# Reading a minibinder interface on a LytTr domain

A leucine in one of the target's strands does double duty at this site: its backbone pairs with a short binder strand, while its side chain meets the binder's first helix. The target is a LytTr DNA-binding domain-containing protein from Spirosomataceae, and the minibinder has 81 residues. Every structure and change in binding here is computed, not measured.

Target sequence: MKKCINADPHDIVMLKAEANYTVYYFKNGEKYISGFTLKIHEEKEELKSFIRVNRSHLLNPEHIKKLKTKDKVTRILMSNGVETHVSRRRNPFKAAL

Starting binder: QEFTLSPDKAKIFLYFIKMLQKDDPAAYKKLQKMSDEEIFKFFTKVVDEFEKEIKKGGKKFGNPEDRVKAFTKFAVAKLLN

A model of the two together, with the target as the first chain:
Amino acid sequence: MKKCINADPHDIVMLKAEANYTVYYFKNGEKYISGFTLKIHEEKEELKSFIRVNRSHLLNPEHIKKLKTKDKVTRILMSNGVETHVSRRRNPFKAAL
Amino acid sequence: QEFTLSPDKAKIFLYFIKMLQKDDPAAYKKLQKMSDEEIFKFFTKVVDEFEKEIKKGGKKFGNPEDRVKAFTKFAVAKLLN
């Protein structure tokens, strides 16, 4: 496996899990692909401030544009235009009983 | 009904929820018993109050983690009231 990353975490917008690999999305539009799972990357000290919002997305909160809750679904818009949701397990807004 | 948080409030909200889930699950469950409107109003009010308190006291945080820890303590105190 190539040496993974030497970048400043401030330059990373988010990580996204794909089938067997993880994609880093940088603020300059570049990507880096790792053969390790999102879980392994999530546990790195340099990424401790990043927030896992669902199975496939680990977000840098410094790059959040907005958070919106509508009809009990919470969505997050990132600075790179990516929009994703907060999984039910991680979302304090609940469905009606 | 739709609720929107600005970038700064969204960041604080996500850190707050993560910290409660990890370190104070009882407070998290109490928050979850509130309606969506109550959660939104509570959170936005407490953020505004916290910002006023730290501004008044001239307090500055060296990193985001210390700020979130202080906010969480402040918010939990308000939640229990």

That leucine is the target's Leu67. Each variant is compared with its parent, the best design so far. Replacements come in groups, so their individual roles are inferences.

## The first helix and its neighbours

The combination P7A, K18R and P64L produces tighter predicted binding than the starting design. Ala7, early in the first helix, keeps packing on target Lys65 and adds a backbone hydrogen bond to it, plausibly because alanine has the amide hydrogen that proline lacks. Arg18 bonds to the target's Phe50 backbone as lysine did, and binder position 64 has no steady contact either way. Binder Lys11 loses its salt bridge to target Glu62. All three replacements carry forward.

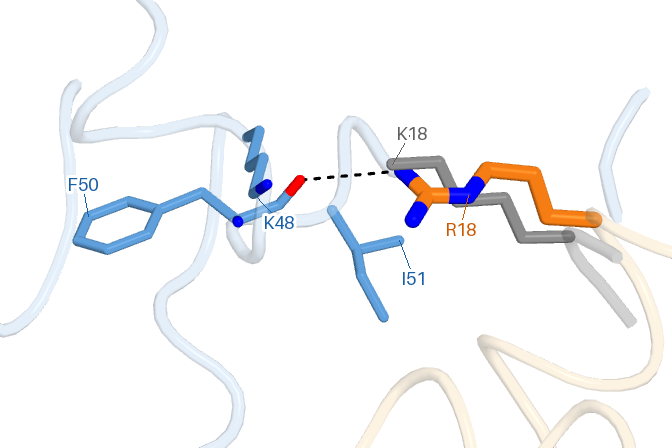
K18R beside target Lys48, Phe50 and Ile51, with the old side chain gray, the new one orange and target residues blue. Each close-up shows one of several predicted models, with close polar atoms joined by dashes; the text counts only contacts that most of the models share.

With A10V and Y28L in place, the binder is expected to bind much worse. Ala10 rests on target Leu67, and the branched valine also reaches Ile64 and Lys66. Binder Leu14 loses Leu67, which suggests crowding. In the second helix, Leu28 gives up the tyrosine's packing on target Pro92.

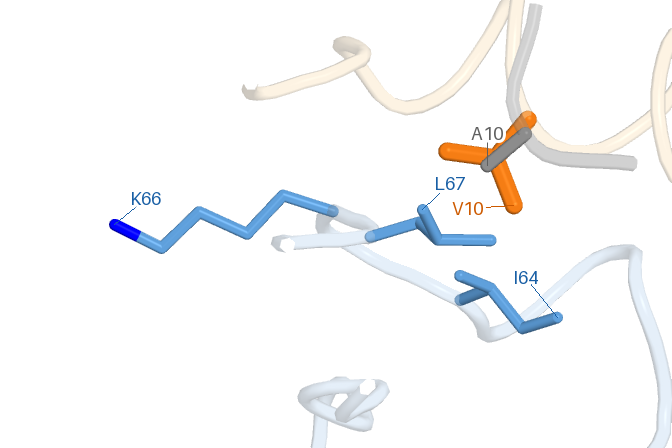
A10V with target Ile64, Lys66 and Leu67.

For the F3N, A7L and F13Y variant, predicted binding is greatly diminished. Asn3 keeps the strand's backbone bond to target Thr69, but Leu7 trades Lys65, hydrogen bond included, for Ile64. Tyr13 retains target Leu67 and meets Thr74 instead of Pro92 and Phe93. The whole binder shifts, and new bonds to the target's Arg88 backbone evidently do not compensate.

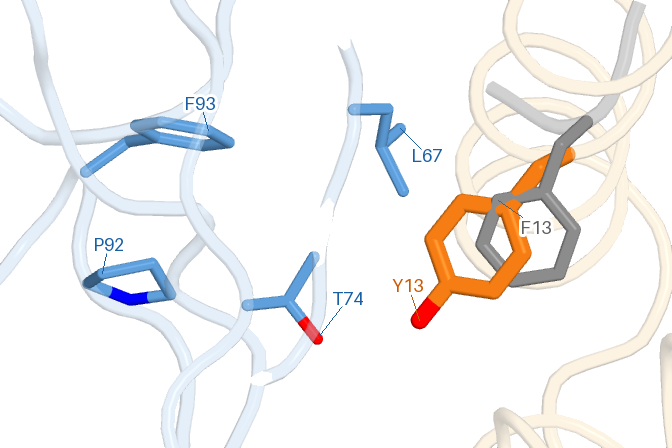
F13Y among target Leu67, Thr74, Pro92 and Phe93.

The predicted affinity with I17Q and Y28S is compromised. Both original side chains pack on target Pro92. Gln17 instead bonds to the target's Asn91 and touches Phe93, while the short Ser28 makes no steady contact. Losing nonpolar cover over the proline may be the cost.

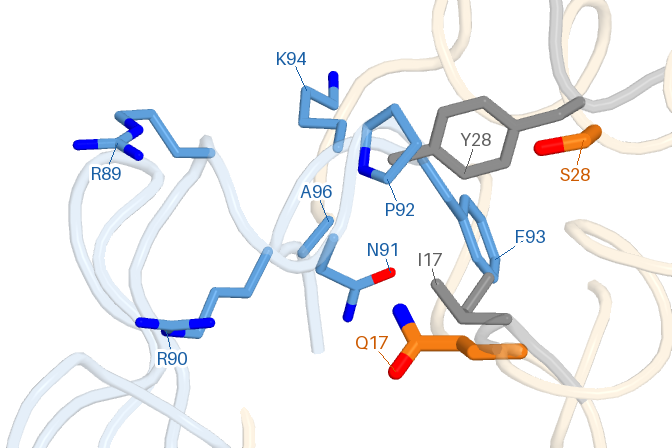
I17Q and Y28S near the target segment that includes Asn91, Pro92 and Phe93.

Should T4W and A7W be adopted, the target is predicted to be held far more weakly. In the parent, Thr4 in the binder's strand lies on target Lys66, and Ala7 on Lys65. The variant finds no reliable placement, so overcrowding by the indole rings is only a guess.

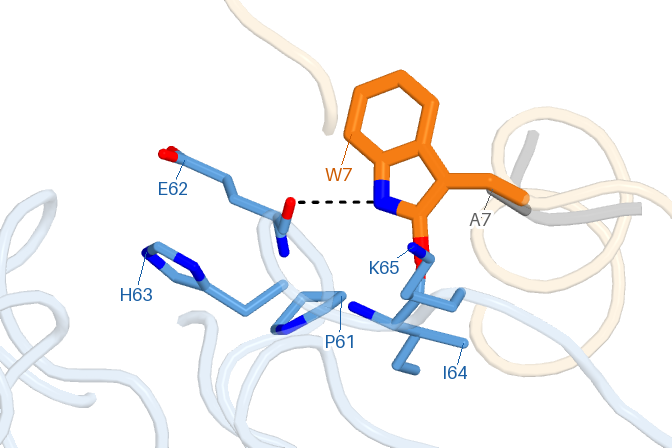
A7W by the target stretch from Pro61 to Lys65.

The binder carrying L14I, Y15R and D36A falls far short of the parent in predicted binding. Midway along the first helix, Ile14 keeps target Ile51 and Leu67 but misses Ile76. Tyr15 packs on the target's Ser49, Ile51 and Pro61 and bonds to the Ser49 backbone, whereas arginine keeps only Pro61. In the third helix, Ala36 drops the aspartate's contacts with target Phe93 and Lys94.

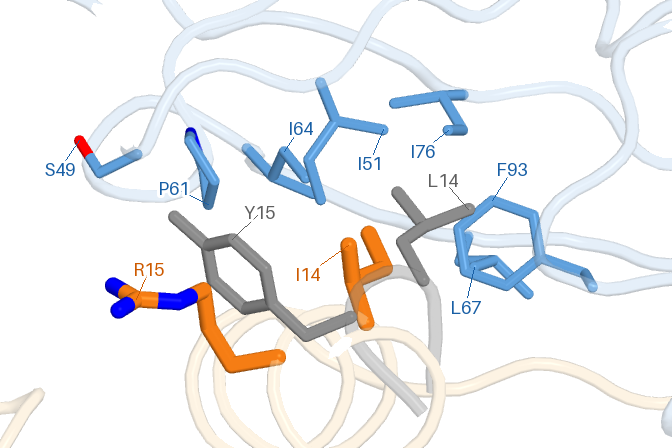
L14I and Y15R with target Ser49, Ile51, Pro61, Leu67 and Ile76.

Together, F3V, Y15L and V76A produce much looser modelled binding. Val3 preserves the backbone bond to target Thr69, and binder position 76, in the fourth helix, has no steady contact before or after. Leu15 loses everything the tyrosine held, suggesting that hydrophobicity cannot stand in for a ring's reach and a hydroxyl.

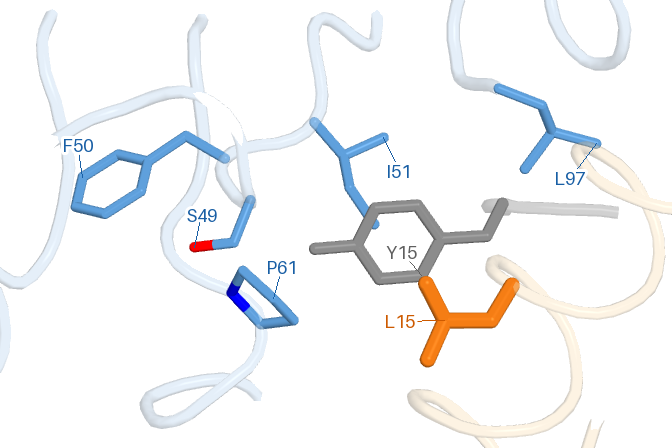
Y15L near target Ser49, Ile51 and Pro61.

## The third helix and the rim

With D23N and F40V in place, the binder is predicted to bind better. Position 23 has no steady target contact in either form. In the third helix, Phe40 grazes target Phe93, and valine grazes Leu67 and Thr69 instead. Nearby, binder Asp36 gains a hydrogen bond to target Thr74, while Glu37 packs on Thr69 and bonds to the Lys72 backbone. The smaller side chain may let this helix settle against the target, although the first helix sheds some contacts. This becomes the parent.

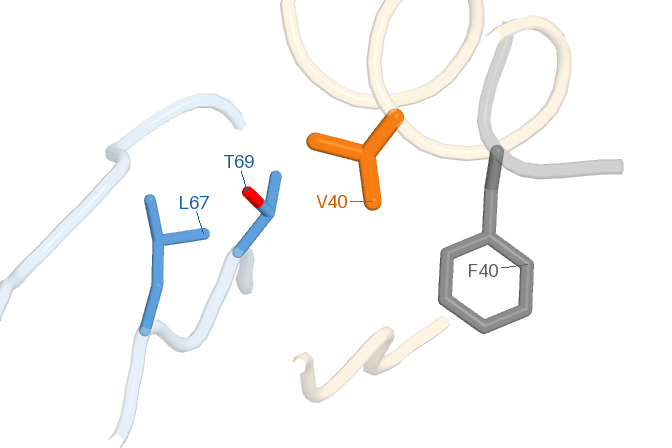
F40V next to target Leu67 and Thr69.

In the S6N, M34I and E37K variant, predicted binding is diminished. Loop position 6 only brushes target Lys65 and Lys66 either way. Ile34, in another loop, loses methionine's backbone bond to target Arg88, and Lys37 loses the glutamate's hold on Thr69 and Lys72. A positive charge probably suits this lysine-rich patch poorly.

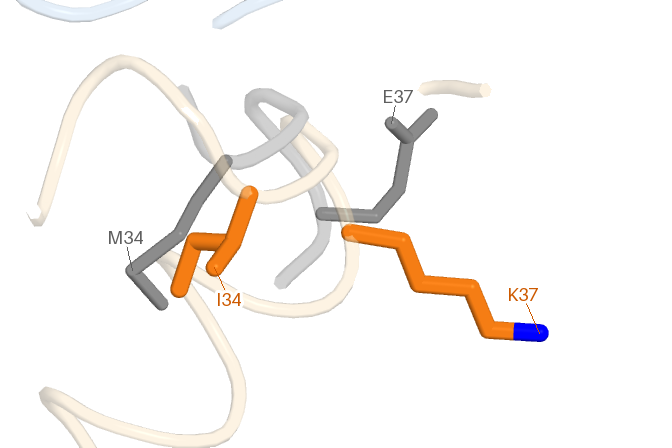
E37K and M34I, with the old binder laid onto the new pose and no target residue close enough to draw.

For A7E, K11D and F13M, computed affinity is severely compromised. The parent's residues here pack on target Lys65, Pro61 and Leu67, respectively, but the variant has no dependable pose. Two new acids near target Glu62 could be repelled, and an aromatic ring is lost as well.

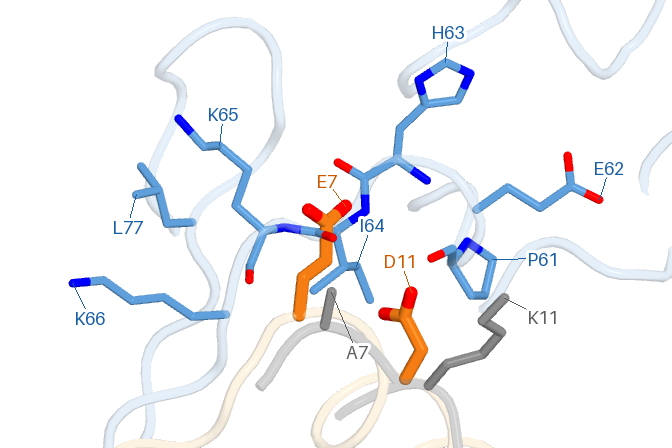
A7E and K11D, laid onto the parent's pose near target Pro61, Glu62 and Lys65.

Should Q21R, K29E and D36P be adopted, the target is expected to be held more tightly. Pro36 keeps packing on target Lys72 and Arg88 but forfeits the aspartate's Thr74 hydrogen bonds and Arg88 salt bridge. Arg21 puts a like charge near target Arg90, which glutamine only skimmed, and position 29 has no steady contact. The contacts do not explain the gain, though proline might stabilize the start of the third helix. All three carry forward.

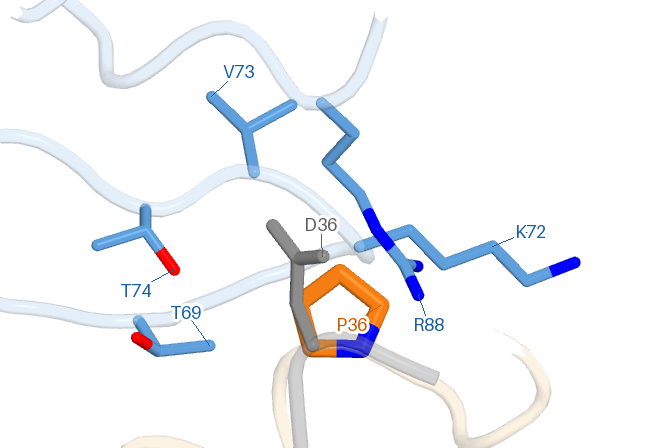
D36P with target Lys72, Thr74 and Arg88.

## The hydrophobic centre

The binder carrying L14F and F43V is predicted to underperform the parent by a wide margin. Leu14 sits on target Ile51 and Ile76, and phenylalanine spreads further, to Pro61, Ile64, Leu67, Pro92 and Phe93. Yet the binder shifts, its Ala10 leaving target Leu67 and its Tyr15 leaving Ile51. Position 43 has no steady target contact, so any effect there may come through the binder's own fold.

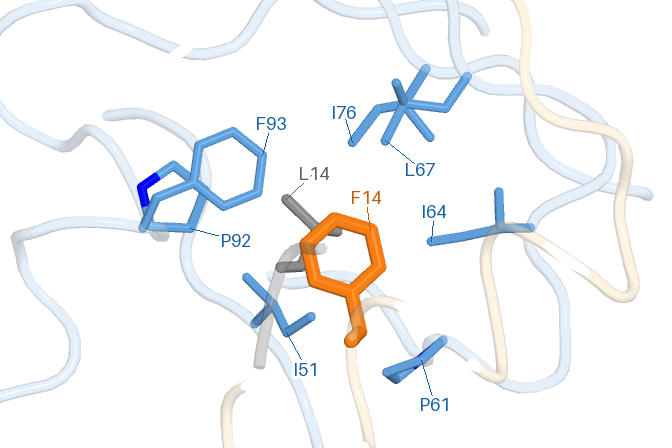
L14F among target Ile51, Ile64, Leu67, Ile76 and Phe93.

Combining F3V, K11G and L14F produces far looser predicted binding. Val3 keeps its backbone pairing, while Gly11 loses the Glu62 salt bridge present in this parent and scarcely reaches target Pro61. Phe14 adds target Ile64 and Leu67, and again binder Ala10 and Tyr15 lose their packing on Leu67 and Ile51. Tyr15 also loses its hydrogen bond.

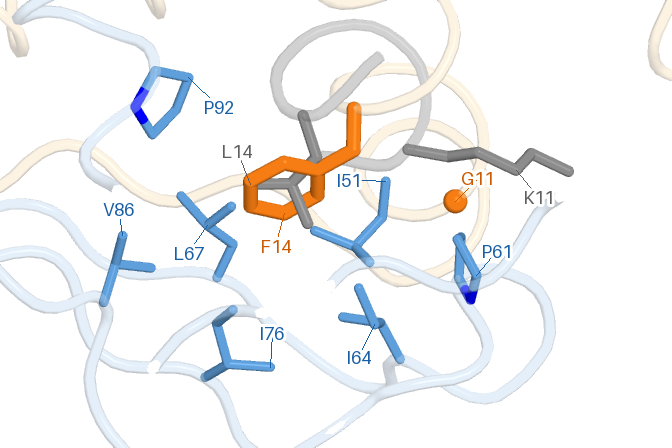
L14F and K11G with target Ile51, Pro61, Leu67 and Ile76.

With F3V, L14F and Y28F in place, the modelled binder binds much worse. Val3 still pairs with target Thr69, and Phe28 moves from the target's Arg90 to Ala96. Phe14 again touches more of the target while Ala10 and Tyr15 lose the same contacts. No variant isolates L14F, but the repetition suggests that the ring displaces its neighbours.

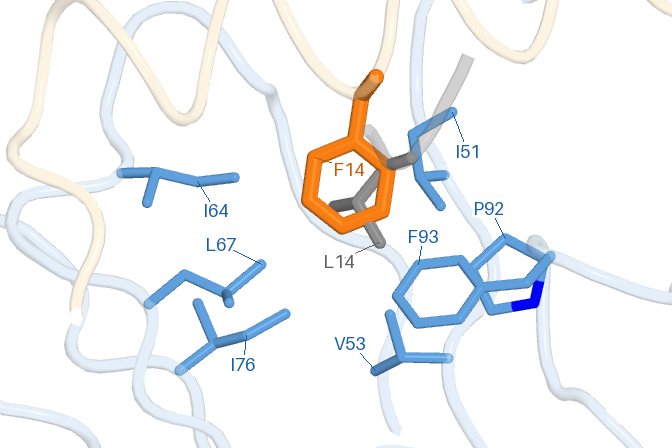
L14F with target Ile51, Ile64, Leu67, Ile76 and Pro92.

## Polar contacts along the first helix

For the Y15M, R18F and P36Q variant, predicted binding is diminished. Met15 keeps only target Pro61. Phe18 exchanges arginine's bonds to the target's Lys48 and Phe50 backbone for packing on Ile51, Val53, Val86 and Arg90. Gln36 bonds to the Lys72 backbone and packs on Thr69 and Phe93, leaving Arg88. The pose moves, and the added packing apparently cannot replace the lost polar anchors.

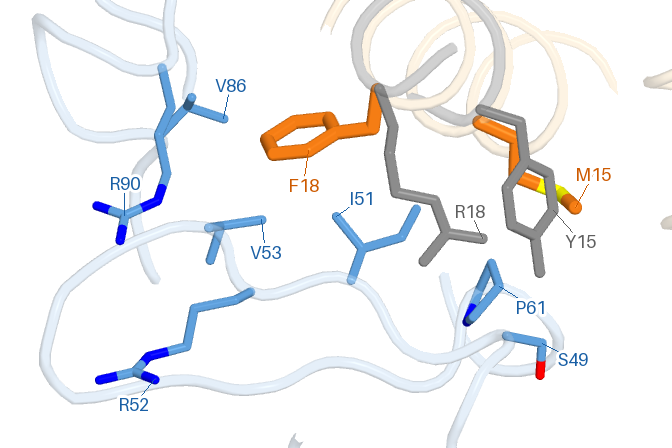
R18F and Y15M with target Ser49, Ile51, Val53, Pro61, Val86 and Arg90.

The expected affinity with L5R, K11Q and F13Y is badly compromised. In the parent, Leu5 and Phe13 cover target Leu67, and Lys11 pairs with Glu62. No trustworthy pose emerges, but a charge and a hydroxyl plausibly fit that nonpolar surface poorly, and glutamine cannot form a salt bridge.

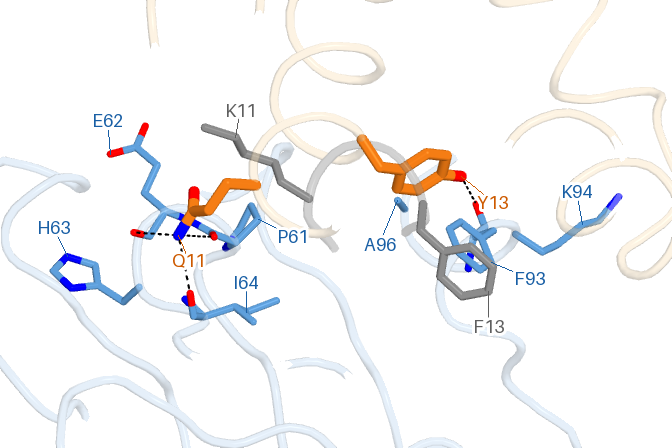
K11Q and F13Y near target Pro61, Glu62 and Phe93.

Should L5F, Y15L and R18N be adopted, the target is predicted to be held more weakly. Phe5 keeps both the backbone bond and the packing on target Leu67. Leu15 retains only Ile51, and Asn18, probably too short, makes no steady contact. The binder shifts, with no hydrogen bonds left from these two positions to the target's Lys48–Phe50 loop.

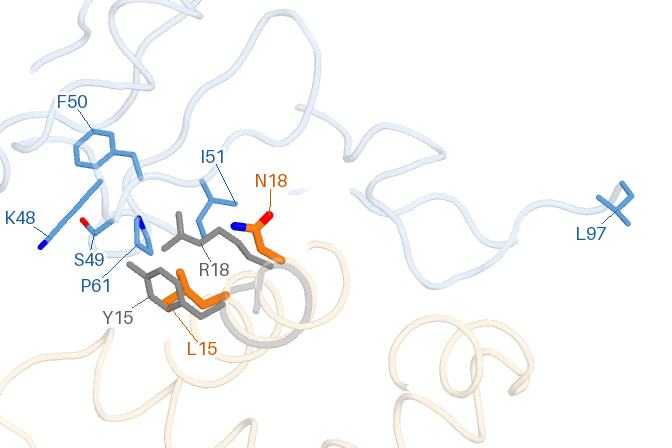
Y15L and R18N by target Lys48, Ser49, Phe50 and Ile51.

The binder carrying K11R, Q32N and V40T roughly matches the parent in predicted binding. Arg11 stays on target Pro61 without the Glu62 salt bridge. Asn32, in the second helix, keeps its backbone bond to target Arg88, and Thr40 bonds to and packs on Thr69, which valine only grazed. These replacements are either mild or offsetting, and the parent stays.

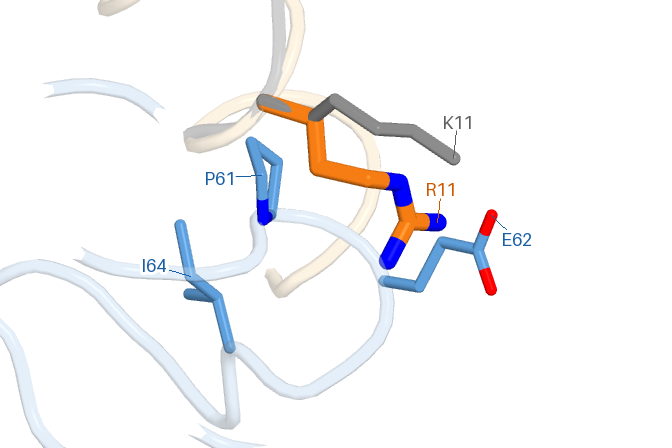
K11R with target Pro61, Glu62 and Ile64.

The set E2I, R18K and P36A produces much looser predicted binding. Near the N-terminus, Ile2 keeps target Lys70 and adds Lys68, but removes a negative charge beside them. Lys18 bonds to the target's Phe50 but not Lys48, and Ala36 leaves Lys72 and Arg88 for Phe93. The pose shifts and binder Glu37 loses Thr69, so both helices seem affected.

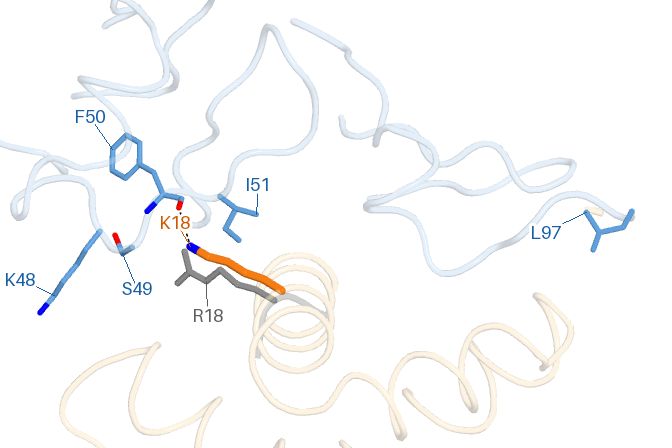
R18K beside target Lys48, Ser49 and Phe50.

## What this target wants

The best design carries P7A, K18R, Q21R, D23N, K29E, D36P, F40V and P64L. Its modelled interface is confident, and its predicted binding is far better than the start's.

Final binder: QEFTLSADKAKIFLYFIRMLRKNDPAAYEKLQKMSPEEIVKFFTKVVDEFEKEIKKGGKKFGNLEDRVKAFTKFAVAKLLN

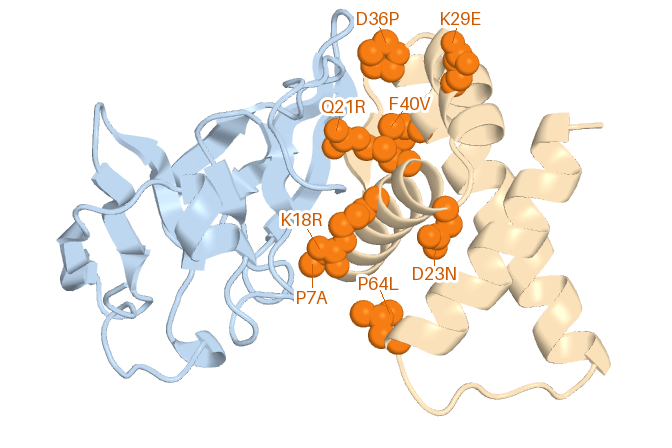
The final complex, with the target pale blue, the binder pale orange and side chains that differ from the start as orange spheres.

The predictions favor a strand that pairs binder positions 3 and 5 with target Thr69 and Leu67, with Leu5 covering the leucine. Every variant lacking Phe3 fares poorly despite keeping that pairing, though none isolates it.

Along the first helix, they favor small alanines at 7 and 10, Phe13 on target Leu67, and Leu14 on Ile51 and Ile76. Tyr15 and Arg18 supply the reach and hydrogen bonds for the target's Lys48–Phe50 loop. Position 11 suits lysine or arginine against Pro61, and its salt bridge appears dispensable.

At the rim, they favor Tyr28 on target Arg90, backbone bonds from 32 and 34 to Arg88, Pro36 on Lys72 and Arg88, Glu37 by Thr69, and a modest valine or threonine at 40.

They argue against bulk at 7, 10 or 14, acids beside target Glu62, lysine at 37, and replacing Tyr15 or Arg18 to gain nonpolar packing. A side chain that touches more of the target may still cost its neighbours their fit.